# A nanobody against a secreted protein, edit by edit

We start with a nanobody that lays its CDR3 loop alongside a strand of its target, a secreted protein.

Here is the nanobody: QVQLVESGGGVVQPGRSLRLSCAASGSTSSTTVMGWYRQAPGKQRELVASIKSSGKKINYADSVKGRFTISRDNSKNTMYLQMNSLKPEDTAVYYCYAMFRYIPGPNNFEETFYWGQGTQVTVSS

And here is the target: MKRVVFLLGIFISTASNAQSITTHRYNCGEFRLEMIENSMSKINGEFVTSQKIAALGSGGMKMDMTLMPASNGKMYGFEYIHPDGSKKRWLNVELIRRDMDAPRLIGSFDCKKISD

A model of the two together, with the target as the first chain:
């Protein structure tokens, strides 16, 4: 055990800080959002097809995601918003149609953090 | 735009090794995170491993710890996945991904994630 810790410290010089992947989970209405450290997020268990994060001050963020397509064949846009200094966070959801005009707004859903 | 090209996939017997490569190219100079996902037939994609540009923060899925090693050559902007002791359960399409950060204005940044097109790894007896 002590040698393994030293070996983790030593051969971690090649694979430093090999550790479990941190995930934060939220329920946003009918959508479960999983934010995975240094990775694309999941919506209802599916990895998003695109993701863009923008800072909102020092502690907040906006995250734009798409499922194009989702496993059900439909296309979705998601906008997660967590303002700086706020306890509130929410997910805006729309259905996107490739051959039609304007997307269909599904809704805006408060997000509540869930434990692992 | 960032382009990611995977290579090194193939068909191998259980217990053998493969080395995957992912070359990142584009109009900008830095990816902050690179990593690998895989998707087995009939399953959802799963995160396999990730590495920061510094080489200091490395994450592995529990199912591959001790068998897979991720590494990065910043001079070539290329990431590698050494896959040892391969099992049939490792059969999947392996996708490279990269996170790119840029600063469009003062006190702001954006991070955009890109997928590669995937490379097939098949482990069968």
């Amino acid at each position: 055990m002590k040698r393994v810790v030293f070996l983790l410290g030593i051969f971690i010089s090649t694979a430093s800080n090999a550790q479990s992947i941190t995930t934060h989970r939220y329920n946003c209405g009918e959508f479960r959002l999983e934010m995975i450290e240094n990775s694309m997020s999941k919506i209802n268990g599916e990895f998003v097809t695109s993701q863009k994060i923008a800072a909102l001050g020092s502690g907040g963020m906006k995250m734009d995601m798409t499922l194009m397509p989702a496993s059900n064949g439909k296309m979705y846009g998601f906008e997660y918003i967590h303002p700086d200094g706020s306890k509130k966070r929410w997910l805006n959801v729309e259905l996107i149609r490739r051959d039609m005009d304007a997307p269909r707004l599904i809704g805006s859903f408060d997000c509540k953090k869930i434990s692992d | 735009q960032v382009q990611l090209v995977e290579s090194g996939g193939g068909v191998v017997q259980p217990g053998r090794s493969l080395r995957l490569s992912c070359a990142a190219s584009g109009s900008t100079s830095s990816t902050t995170v690179m990593g690998w996902y895989r998707q087995a037939p009939g399953k959802q994609r799963e995160l396999v491993a990730s590495i920061k540009s510094s080489g200091k923060k490395i994450n592995y899925a529990d199912s591959v710890k001790g068998r897979f090693t991720i590494s990065r050559d910043n001079s070539k902007n290329t990431m590698y996945l050494q896959m040892n002791s391969l099992k049939p359960e490792d059969t999947a399409v392996y996708y490279c991904y990269a996170m790119f950060r840029y600063i469009p204005g003062p006190n702001n940044f954006e991070e955009t994630f890109y997928w590669g097109q995937g490379t097939q790894v098949t482990v069968s007896s």

All the structures and binding outcomes we discuss are computed predictions, not measurements. Numbering runs sequentially along each chain, and residues are the binder's unless I call them the target's.

In CDR3, F109, E111 and F113 make backbone hydrogen bonds with target A55, I53 and Q51, pairing like neighbouring strands. Nearby, V33, Y37 and Y97 meet the target loop from N38 to M40. Each mutant is built on, and compared with, the best design so far.

## G to F at position 55, N to K at position 108, Y to F at position 114

What these edits do, basically, is leave predicted binding as it was. Positions 55 and 108 lose glancing contacts with target S16 and A55, while 114 still grazes target M40. We keep the starting design.

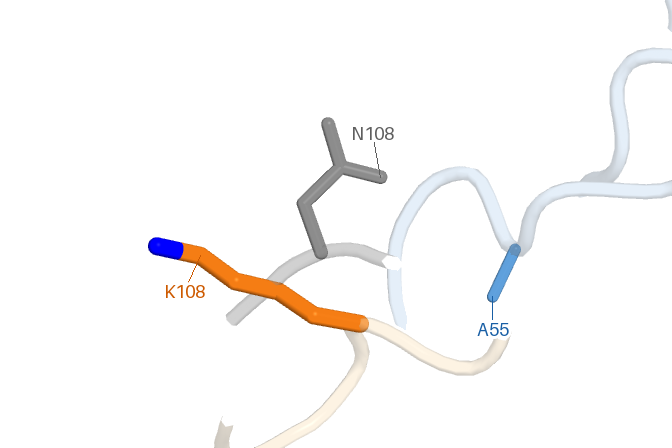
N to K at position 108 near target A55, with the old side chain gray, the new one orange and the target blue. In every panel, a dashed line is a polar contact in that particular model; the text follows the consensus of the predictions, so the two can differ.

## F to Y at position 113

This mutant's predicted classification is affinity-enhancing. The ring keeps its place against target S39, M40, Q51 and I53 and adds target N38, so a hydroxyl may suit this partly polar site. Framework W115 also gains contacts, but it gained those in the previous mutant without benefit. We carry Y113 forward.

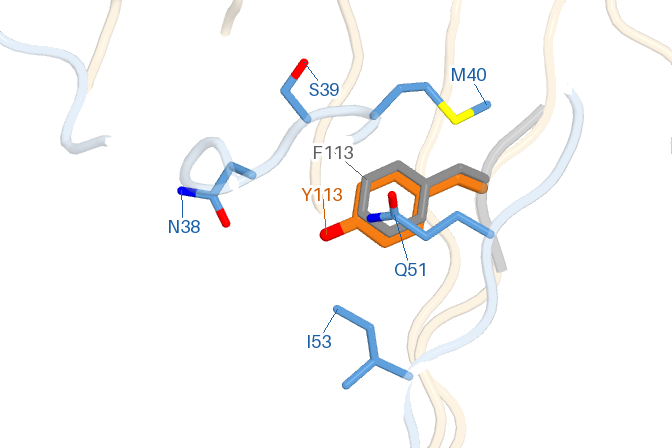
F to Y at position 113, among target N38, S39, M40, Q51 and I53.

## T to A at position 32, F to Y at position 109, T to D at position 112

In the modelled complex, this is an affinity-enhancing change. D112 settles against target K52, plausibly drawn by its positive charge, while E110 loses its salt bridge there. Y109 keeps the old ring's contacts, and position 32 stays off the interface. We can't divide the credit, and we keep all three.

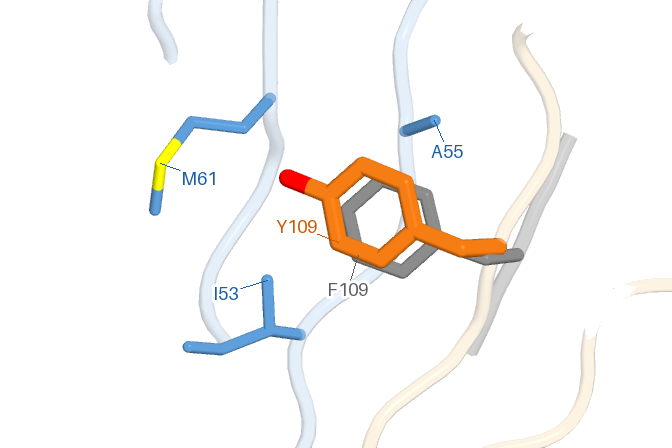
F to Y at position 109, beside target I53, A55 and M61.

## S to A at position 54

Our model estimates that this edit leaves binding about the same. Neither side chain at this CDR2 position holds a target contact, so S54 stays.

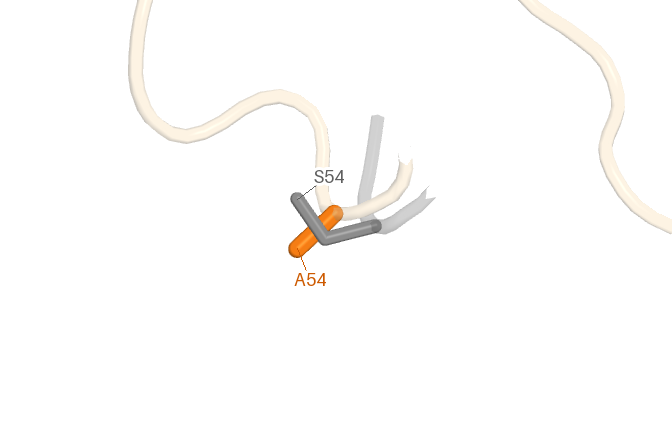
S to A at position 54, with no target residue close enough to draw.

## S to R at position 30, Y to K at position 102, N to G at position 107

This mutant is predicted to bind no differently. Positions 30 and 102 engage nothing before or after, and G107 gives up packing against target S58 at no evident cost. We keep none of them.

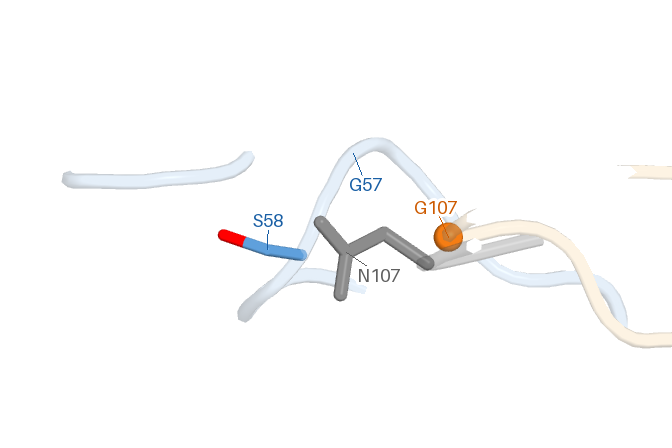
N to G at position 107, near target G57 and S58.

## Y to E at position 109, D to N at position 112, Y to F at position 113

What this combination does is reduce predicted binding. E109 keeps its backbone bond but loses the ring's packing against hydrophobic target I53 and A55. N112 loosens from target K52, and F113 undoes an earlier gain. Any of these could contribute, and E110 regaining its salt bridge doesn't compensate. We discard the set.

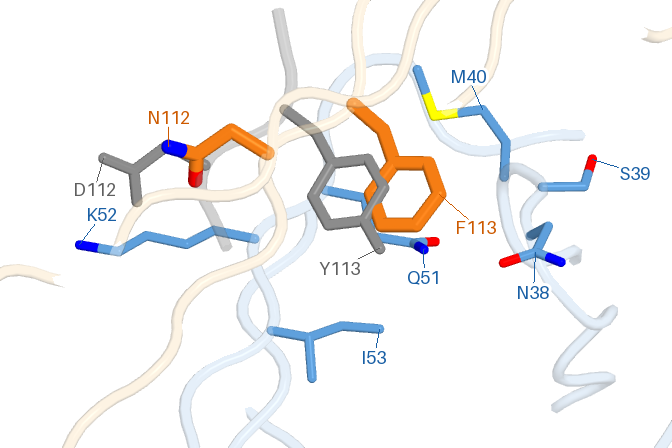
Y to F at position 113 and D to N at position 112, with target N38 to M40 and Q51 to I53.

## I to T at position 58

The prediction classifies this mutant as affinity-neutral. Both side chains only brush target Q19 from CDR2, so we retain I58.

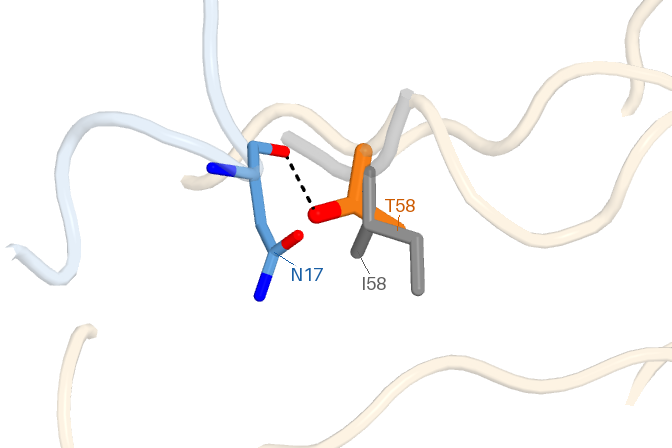
I to T at position 58, near target N17.

## V to Y at position 33, E to H at position 111

For the modelled complex, this is a strongly affinity-reducing change. Yet Y33, in CDR1, adds a hydrogen bond to target N38, and H111 keeps the backbone bond to target I53. The contacts don't explain the loss. We drop both edits.

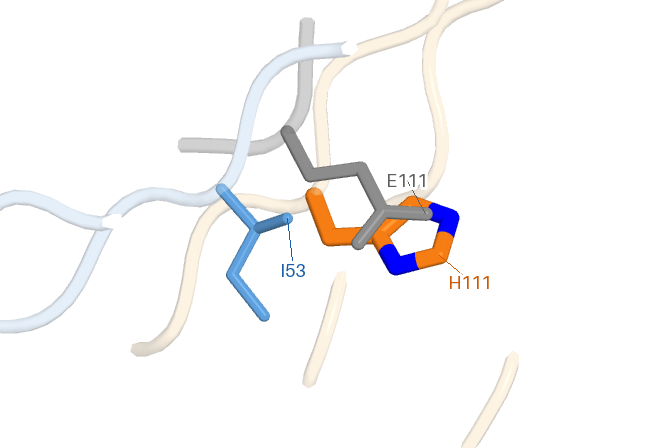
E to H at position 111, beside target I53.

## Y to F at position 109, E to I at position 111

Our model estimates essentially unchanged binding. F109 covers target I53 and A55 just as Y109 does, suggesting that the ring matters more than its hydroxyl. I111 adds hydrophobic contact with target I53, without a net gain. Neither goes forward.

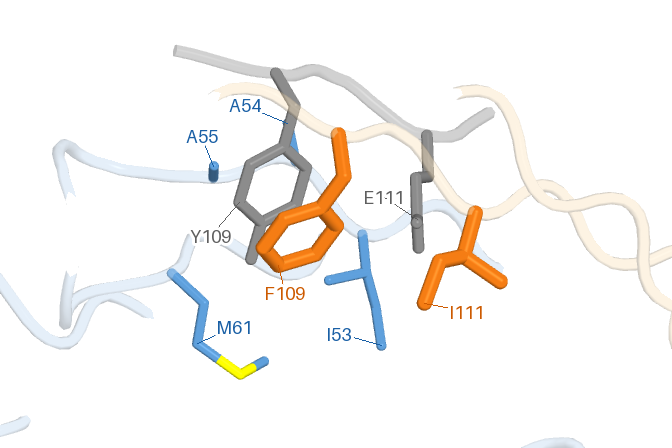
Y to F at position 109 and E to I at position 111, with target I53, A54, A55 and M61.

## Y to W at position 109, E to N at position 110, E to P at position 111

This mutant is predicted to bind far worse. It has no reliable placement on the target, so we can't read new contacts. Proline lacks a backbone amide hydrogen and may break the pairing with target I53, though the other edits could matter too. We set it aside.

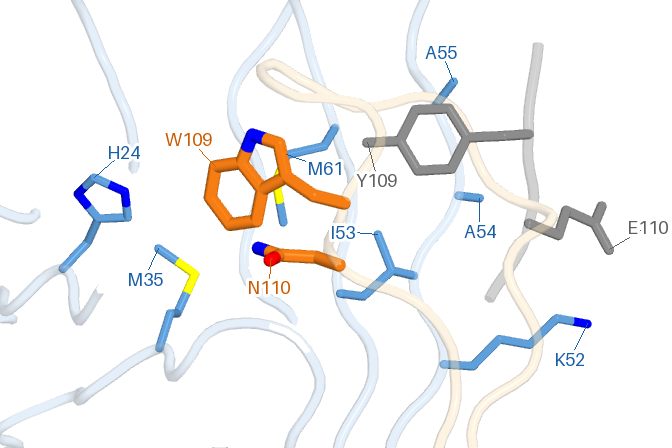
Y to W at position 109 and E to N at position 110, laid onto the earlier pose near target K52 to A55.

## K to G at position 56, P to F at position 104, N to G at position 107

What these edits do is boost predicted binding. Positions 56 and 104 have no lasting target contact either way, and G107 loses packing against target S58, as in an earlier neutral mutant. The contacts offer no explanation, though altered loop flexibility is a possibility. We keep all three.

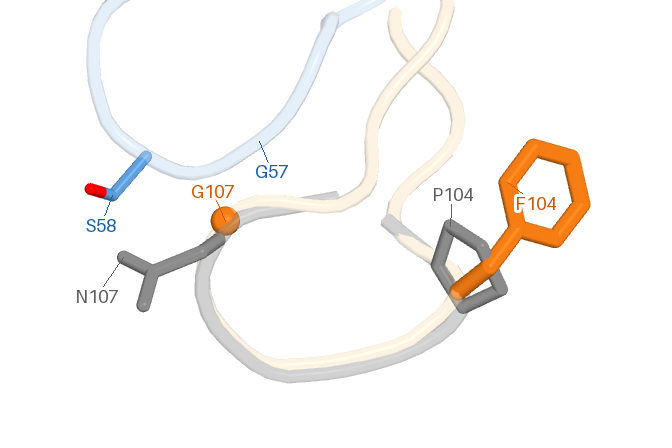
N to G at position 107 and P to F at position 104, with target G57 and S58.

## Y to E at position 114

Here the predicted classification is affinity-reducing. Position 114 still only skims target M40, but D112 loses its packing against target K52. Perhaps another negative charge unsettles this already acidic stretch of CDR3. Y114 stays.

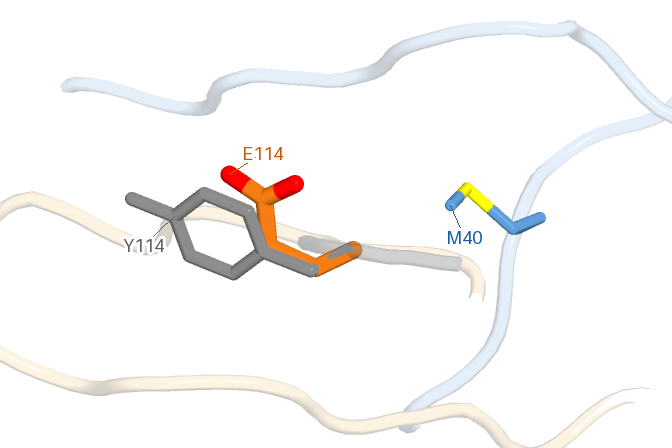
Y to E at position 114 near target M40, with the old binder laid onto the new pose.

## G to N at position 107, E to N at position 110, Y to L at position 113

In the computed complex, this change reduces affinity sharply. N107 gains packing against target G57 and S58, and N110 still rests on target A54. But L113 loses side-chain contact with target Q51 and I53. The missing ring is a likely cause, though it isn't tested alone. We keep none.

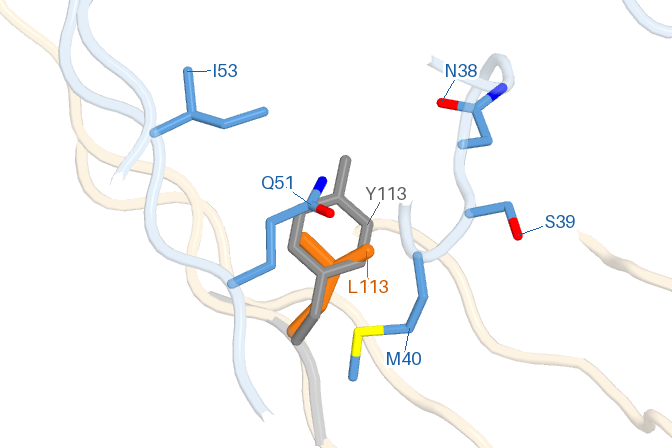
Y to L at position 113, among target N38, S39, M40, Q51 and I53.

## K to H at position 52, E to F at position 110, Y to Q at position 113

Our model estimates greatly diminished binding and can't place this mutant with confidence. Beforehand, binder K52 grazes target N38, E110 meets target A54, and Y113 spans loop and strand. Losing that ring is again a suspect, and we discard the set.

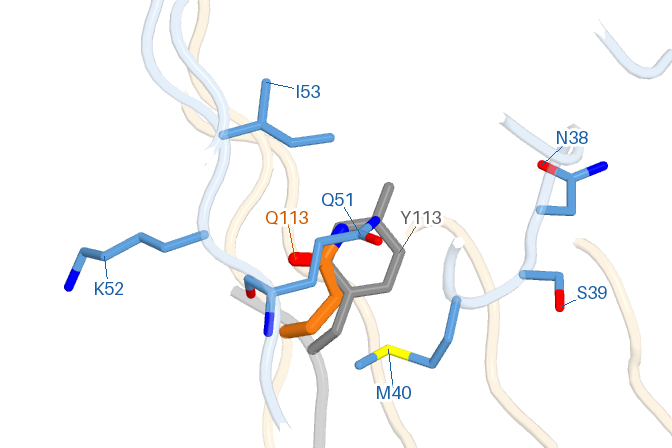
Y to Q at position 113, with target N38 to M40 and Q51 to I53.

## G to P at position 107

With this edit, the interface is expected to bind about the same. Proline fits against target G57 and S58, but extra contact on this loop apparently buys little. G107 stays.

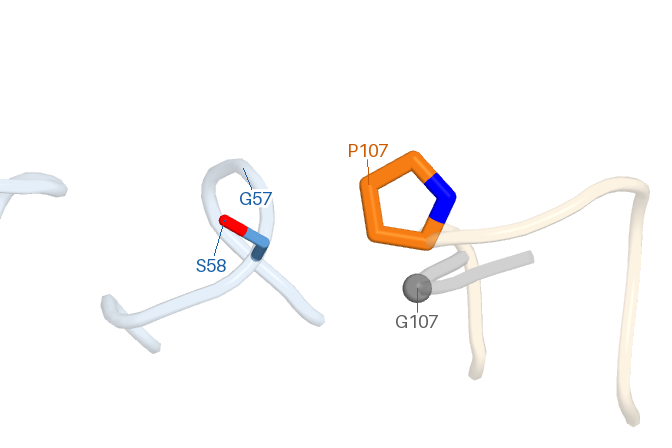
G to P at position 107, beside target G57 and S58.

## S to R at position 50, D to L at position 112

What this pair does, basically, is boost predicted binding. Where S50 has no stable contact, the long, positive R50 reaches from CDR2 to target I21, forms a salt bridge with target E37, and hydrogen-bonds to that residue's backbone and to target S39. Y37 loses its own bond to that serine, while M99 and R101 gain contacts with target N38.

L112 gives up a salt bridge to target K52 but still lies against it. Arginine looks like the main contributor, although neither edit is isolated. We keep both.

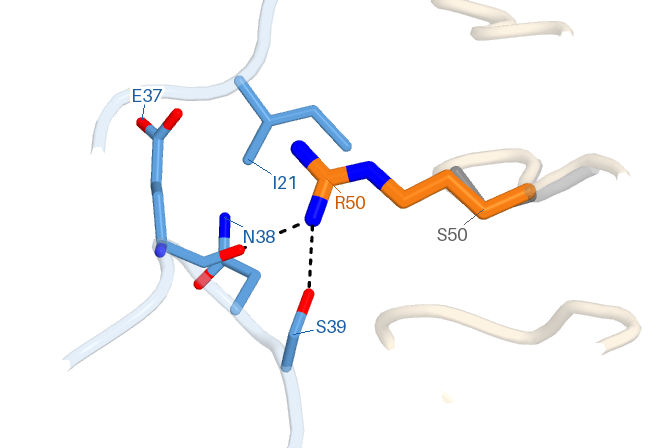
S to R at position 50, among target I21, E37, N38 and S39.

## What this target wants

That last mutant is our best overall, predicted to bind far better than the start, with a confidently modelled interface. It carries A32, R50, G56, F104, G107, Y109, L112 and Y113.

Here is its sequence: QVQLVESGGGVVQPGRSLRLSCAASGSTSSTAVMGWYRQAPGKQRELVARIKSSGGKINYADSVKGRFTISRDNSKNTMYLQMNSLKPEDTAVYYCYAMFRYIFGPGNYEELYYWGQGTQVTVSS

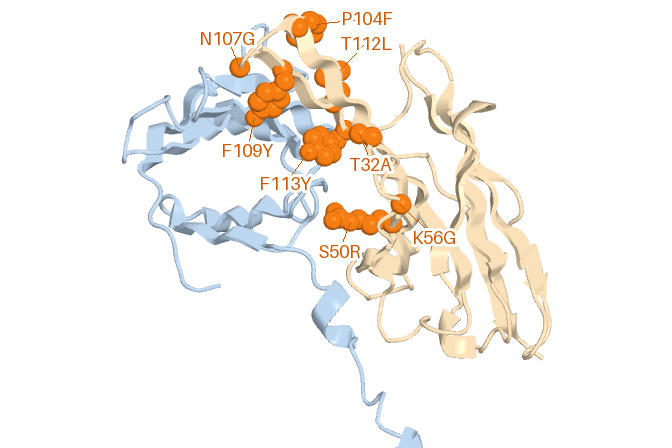
The final complex, with the target pale blue, the binder pale orange and the changed side chains as orange spheres.

So, the predictions favor a CDR3 whose backbone at 109, 111 and 113 pairs with the target strand. They favor tyrosine at 113, phenylalanine or tyrosine at 109 over target I53 and A55, and a side chain at 112 that lies against target K52, not necessarily an acidic one. Around that core, the favored design puts arginine at 50 against target E37, and framework Y37 and W115 against target F47.

They argue against glutamate at 114 and, from combined edits only, against losing the rings at 109 or 113, proline at 111, or pairing Y33 with H111. And remember that an added contact doesn't by itself mean better predicted binding.